# A minibinder at the surface of phosphoribosylglycinamide formyltransferase

The starting design is a helical minibinder of 70 residues that rests three of its helices against phosphoribosylglycinamide formyltransferase from Streptococcaceae. The structures and binding effects described here, however plausible, are computed and have not been measured.

Target sequence: MKKIAVFASGNGSDFQVIAEQFPVEFVFSDHRDAYVLERSKNLGIKSYAFELKEFDDKAAYEEAIVKLLEEHKIDLVCLAGYMKIVGPTLLAAYEGRMINIHPAYLPEFPGAHGIEDAWKAGVDQSGVTIHWVDSGVDTGQVIKQVRVPRLPDDTIESFETRIHEAEYQLYPQVLESLGVGRK

Starting design: QFSSKEDRRKEVLRLGFRYALLVMKGKDDEARKVGFEMAEKGLVEDLRKDYIKFGKKSIKEWEDLVKKYQ

This is the structural model for those sequences.
């Protein structure tokens, strides 16, 4: 059974969904005030947080993260609302063992504003993509993706909610397909 | 857009080293702009290979590479 860690920068709603269905070794956040840390406490899951500014440079920061991952024997890193670009140090250590979820149908609407960009473009549908992480620019090989319609009565808020609901379905499917056993 | 493999390789090194340095300095917004330029030029697969290959370099080594390939 693969051991997973989840990385999140803020709310952690994808972490919540994952942790309800799969054993999660720990959650990691790049912000000590991120709400995901409260979720982990309420679920009884270990959590760790490292602020980049606490380290001499990003290499030292990512070395500390790699040490944490290795101490817990993590097989797969699951990025879920993790907003920092993964640097070469972390990626080299976890090459082929790191995945990300992006709230668009890649290669459409890459980058930090995928939902807003899709909304402003007026598309009839967008999507959710889970892919391997290889450089931090949303360009890794797609594992699975789904289309998410924009409905006539949508606001940006209801559109965003529908995308997040699709995330909650897609991430568990991908984890199961990659050999992460359900609780 | 590239007339030779050598010209393509030079551009990959120029942009890729700059991208890596910006990421290593925590300048993610600037790094994303370089990453999008690489994507527009069709260089993303090449970036992937170099990013992993050179992933253990120090900040100073990255700075030297960026300077060399400006």

On binder helix 1, Y19 hydrogen-bonds to the backbone of target S135 and lies against V137. Binder V23 meets target K58 and I85, and binder M24 meets target A59 and P88. From helix 2, D28 and R32 both touch target I85 and hydrogen-bond to the target backbone at I85 and M83, respectively.

Along helix 3, V44 touches target T139, L47 touches target S135, and R48 forms a salt bridge with target D134. Binder Y51 covers target G87, P88, L91 and S135 and hydrogen-bonds to the backbone of V86. Beside it, I52 reaches target L91, A92 and E95.

## Around the target's D134–T139 loop

The first variant combines Y to Q at position 19 with R to Y at position 48, and computed binding goes down sharply. Q19 keeps the hydrogen bond to target S135 but loses contact with V137. Y48 spreads over target L91, E95, D134 and S135, but has no charge to pair with D134. Binder Y51 also loses its contacts with target V86 and G87. Either mutation could be responsible, and the starting design remains the running best.

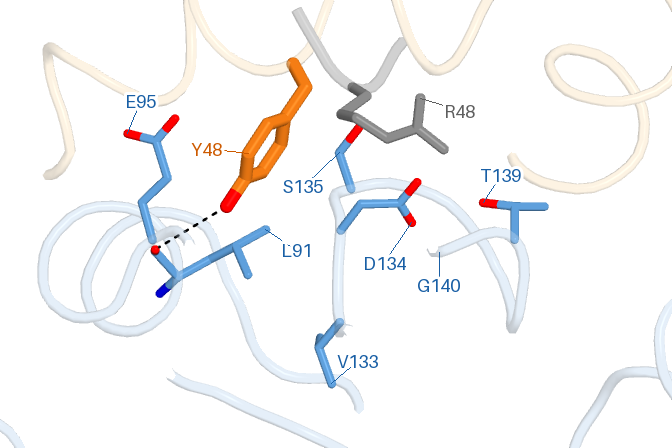
R to Y at position 48, with the old side chain gray, the new one orange, and target residues including L91, E95, D134 and S135 blue. These views use one predicted model apiece and draw its polar contacts as dashes; the discussion ignores those that don't recur across predictions.

M to L at position 38, on helix 2, gives a predicted gain and is carried forward. Neither side chain touches the target consistently. Nearby, however, binder R32 and F36 now reach target V137, and F36 also meets target G111. Binder R48 gives up its salt bridge with target D134, and I52 its contact with target L91. Leucine, being less flexible than methionine, may help indirectly by settling helix 2 against the target loops.

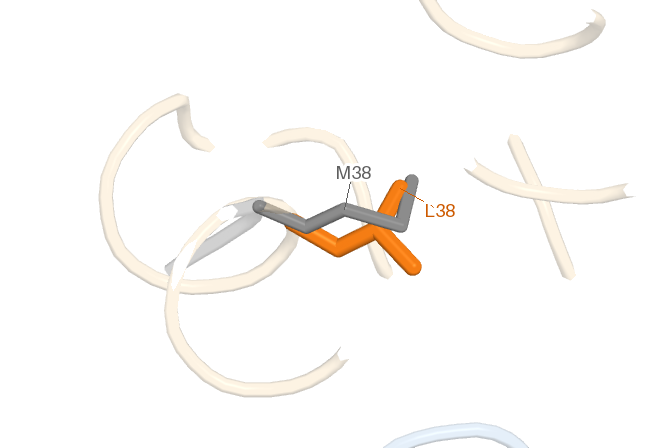
M to L at position 38, with no target residue near enough to draw.

## The surface around target I85 and P88

With Y to M at position 51, the modelled interaction gets much weaker. Methionine still touches target G87, P88 and L91, but loses the S135 contact and the V86 hydrogen bond. The newly acquired contacts of binder R32 and F36 disappear too. A thin, flexible chain probably cannot span this site as a flat ring does.

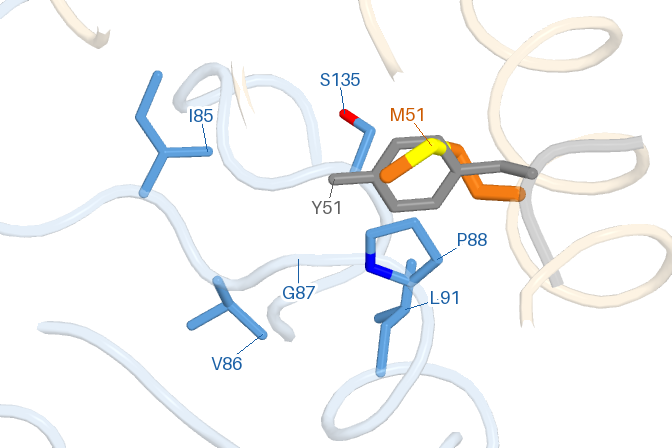
Y to M at position 51, beside target V86, G87, P88, L91 and S135.

Y to W at position 51 brings a predicted loss. Tryptophan retains target P88, L91 and S135 but loses G87 and the hydrogen bond to V86. Aromatic character alone seems insufficient, perhaps because the larger ring fits poorly against the target backbone. The running best keeps Y51.

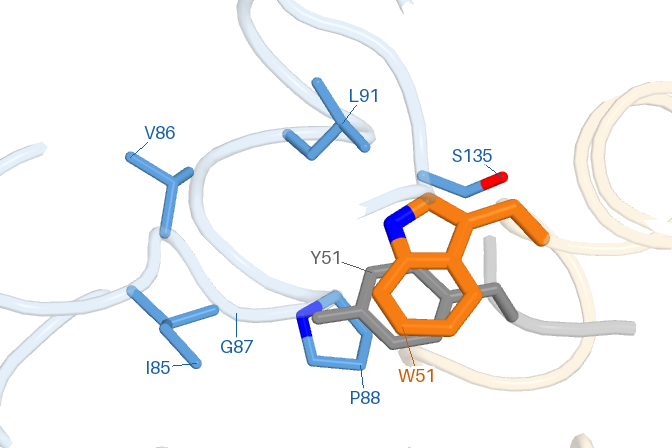
Y to W at position 51, beside target V86, G87, P88, L91 and S135.

Pairing G to M at position 35 with G to Y at position 55 causes a large predicted loss. On helix 2, G35 only grazes target V137, whereas M35 presses against G136 and V137. On helix 3, Y55 contacts target P88 and A92 in place of the glycine's backbone hydrogen bond to target T89. Binder F36 loses target V137, and binder V44 loses target G136. The added bulk may disturb neighbouring contacts, though the two effects cannot be separated. Both glycines stay.

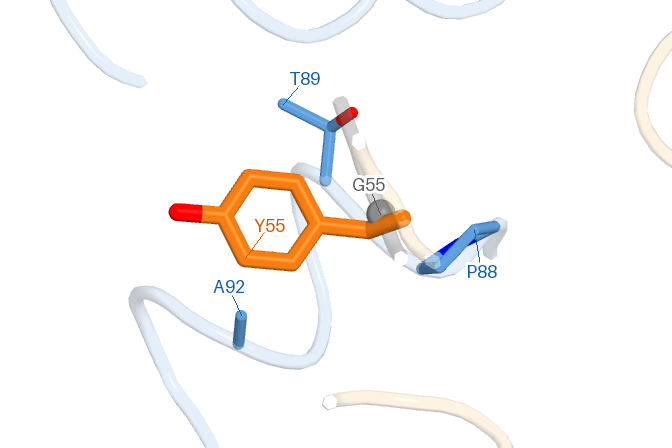
G to Y at position 55, near target P88, T89 and A92.

Computed binding goes down steeply with V to T at position 23, which is not kept. Valine touches target K58 and I85, while threonine retains only I85. The two are similar in size, so the likely cost lies in replacing a methyl group with a hydroxyl, which must shed water here and gains no hydrogen bond to the target.

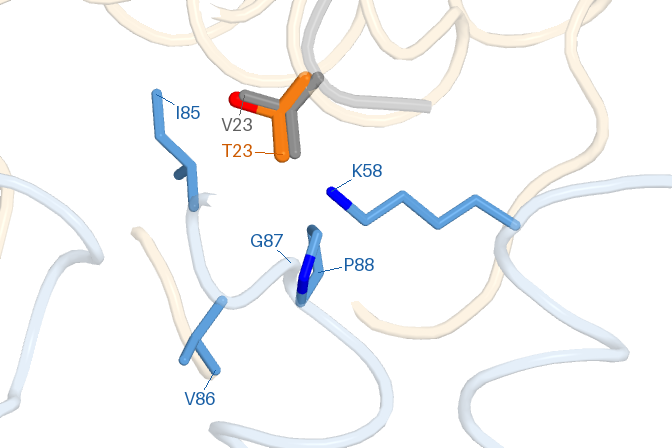
V to T at position 23, with target K58, I85 and P88.

W to L at position 62, on helix 4, makes the modelled interaction stronger and joins L38 in the running best. Tryptophan only brushes target P88, and leucine has no persistent target contact. Binder R48 and I52 regain contact with target D134 and L91, respectively. Meanwhile, binder Y19 loses its hydrogen bond to target S135, and binder R32 and F36 lose target V137. This mixed exchange does not explain the gain.

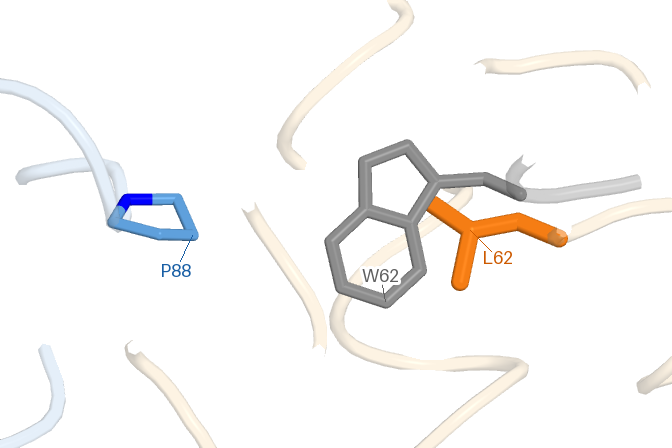
W to L at position 62, near target P88.

V to E at position 23 produces a large predicted loss. Valine in the running best rests on target I85. Glutamate instead contacts target L52, K58 and K84 and forms a salt bridge with K58, with the binder in a different pose. As with threonine, a polar group appears poorly suited to the hydrophobic spot beside I85, and the new charge pair does not compensate. Valine stays.

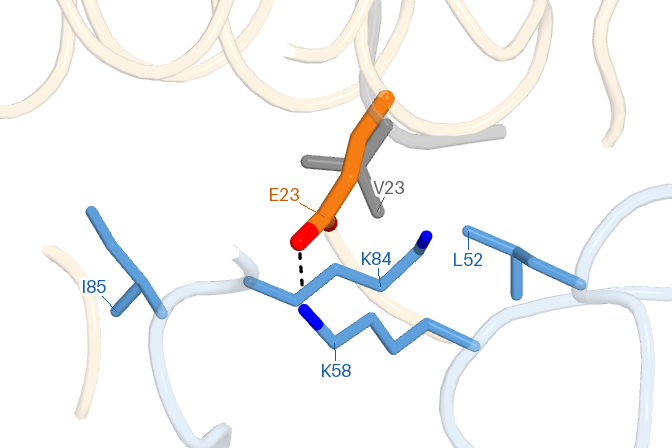
V to E at position 23, with the old binder overlaid on the new pose near target L52, K58, K84 and I85.

## The rim near target V137 and positions outside the interface

When K to A at position 10 accompanies A to K at position 39, computed binding goes down. Position 10, on helix 1, has no lasting target contact in either form. On helix 2, A39 has none either, but K39 reaches target V137 and forms a salt bridge with D138. Binder V44 loses target T139. A salt bridge may barely repay the cost of stripping water from its charges, but either mutation could cause the loss, and neither is kept.

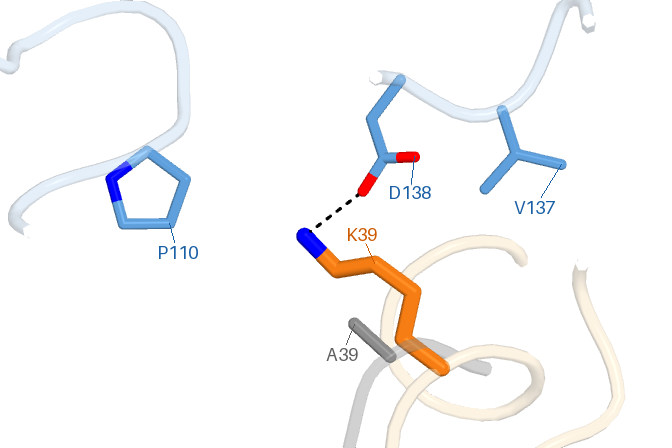
A to K at position 39, with target P110, V137 and D138.

V to F at position 12 together with K to Y at position 57 yields a predicted gain, and both enter the running best. Position 12 lies on helix 1 and position 57 in a loop, and neither engages the target steadily before or after. Binder Y19 recovers its hydrogen bond to target S135, and binder R32 and F36 return to target V137, although I52 loses target L91. One or both aromatic residues may adjust the binder's own packing and so improve how it presents these side chains.

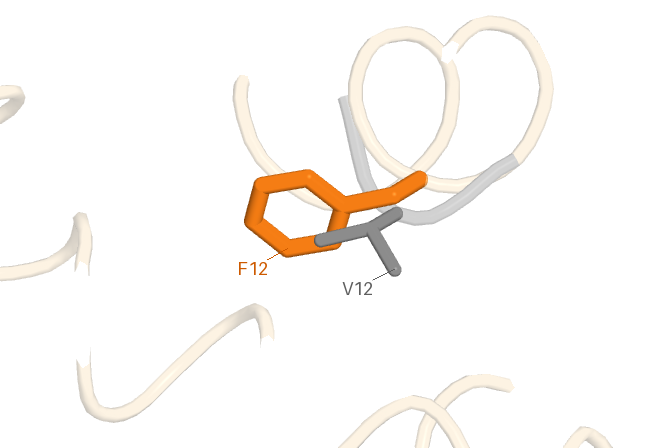
V to F at position 12, with no target residue within drawing range.

## Side chains facing target I85–L91 and S135–T139

V to I at position 23 leaves computed binding about the same, so valine is retained. Both side chains rest on target I85. Set against threonine and glutamate, this suggests that the position needs hydrophobic character and has room for an extra carbon.

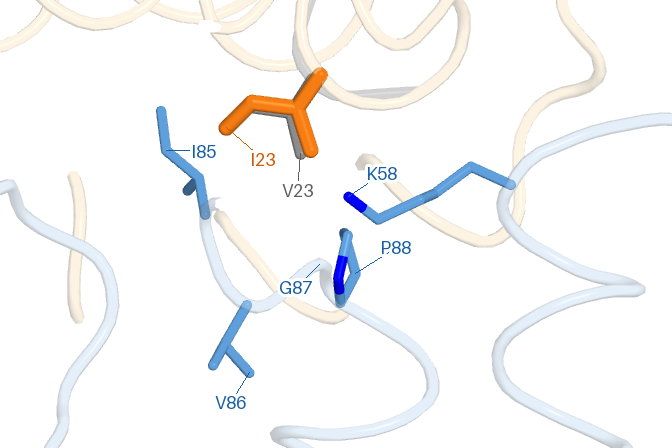
V to I at position 23, with target K58, I85 and P88.

G to S at position 35 gives no clear predicted gain or loss and is not adopted. Where glycine only skims target V137, serine lies against it and hydrogen-bonds to its backbone. Binder Y19, however, loses target V137, and binder R32 no longer packs against target I85. These changes may cancel out.

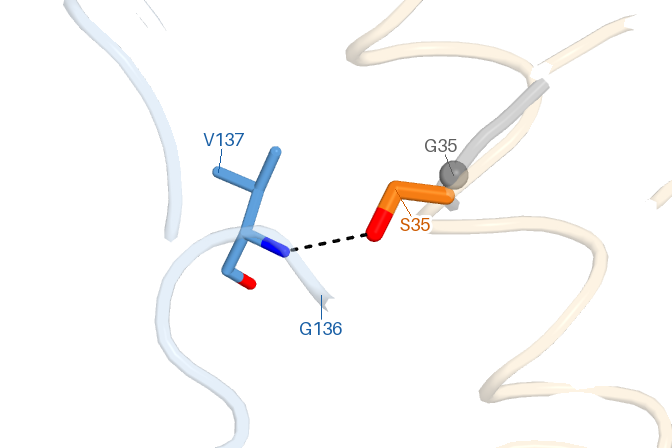
G to S at position 35, beside target G136 and V137.

The modelled interaction gets weaker with L to R at position 47, on helix 3. Both residues touch target S135. Binder I52 regains target L91, but binder Y19, R32 and F36 lose target V137, A112 and G111, respectively. The long, charged side chain may unsettle the way the other helices meet the target loops. Leucine stays.

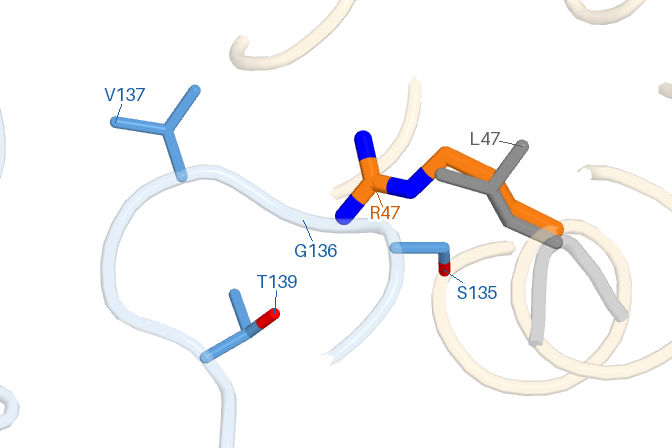
L to R at position 47, near target S135, G136, V137 and T139.

After Y to F at position 51, computed binding is essentially unchanged, and the running best keeps tyrosine. Phenylalanine lacks the hydrogen bond to target V86 but preserves the contacts with G87, P88, L91 and S135, while binder I52 regains target L91. Methionine and tryptophan each give up part of that packing, so the fit of the six-membered ring appears to matter more than the hydroxyl.

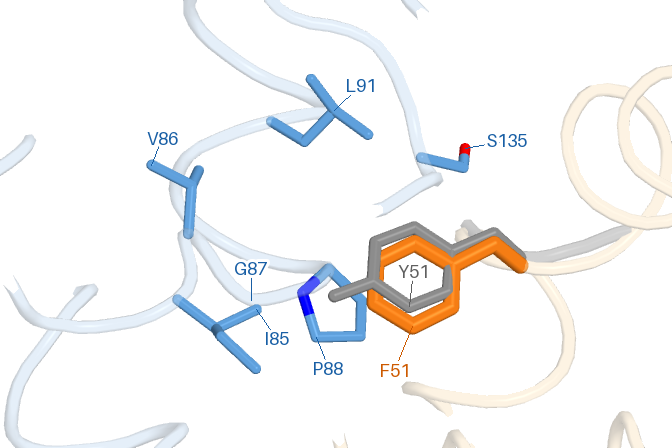
Y to F at position 51, beside target V86, G87, P88, L91 and S135.

With V to L at position 44, the modelled interaction holds roughly steady, and valine is kept. Either side chain touches target T139, suggesting some tolerance for size. Binder R48 loses the salt bridge that it makes with target D134 in the running best, at no evident net cost.

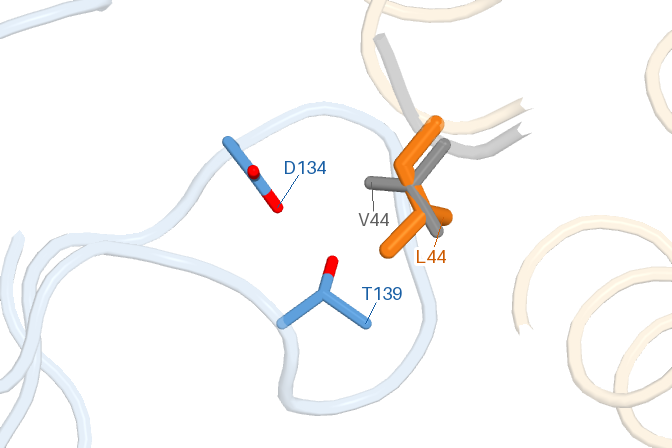
V to L at position 44, near target D134 and T139.

## The interface as a whole

The overall best design carries V to F at position 12, M to L at position 38, K to Y at position 57 and W to L at position 62. Its predicted binding is far stronger than that of the starting design, and its interface is modelled with confidence.

Final design: QFSSKEDRRKEFLRLGFRYALLVMKGKDDEARKVGFELAEKGLVEDLRKDYIKFGKYSIKELEDLVKKYQ

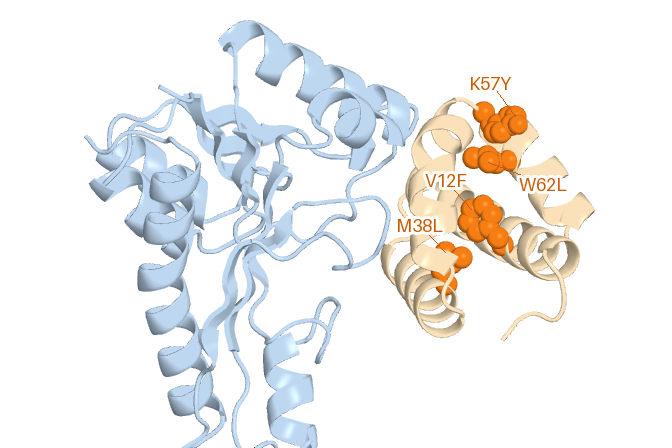
The final complex, with the target pale blue, the binder pale orange and the side chains that differ from the start as orange spheres.

The predictions favor a binder that covers the target's I85–L91 surface and holds the S135–V137 stretch, using close packing and hydrogen bonds to the target backbone. Binder position 51 is best served by tyrosine or phenylalanine, and position 23 by valine or isoleucine. Leucine is preferred to arginine at 47, position 44 accepts valine or leucine, and position 35 accepts glycine or serine. Binder Y19, D28, R32 and R48 supply polar contacts, and M24, F36 and I52 add packing, although none of these is tested alone.

The predictions disfavor polar or charged residues at 23 and methionine or tryptophan at 51. They also disfavor bulk at 35 and 55 together, and Q19 combined with Y48. Neither variant that places a new salt bridge at a mutated position improves computed binding. Every predicted gain comes from positions with little or no direct target contact, which argues for preserving the contacting side chains and refining the scaffold that supports them.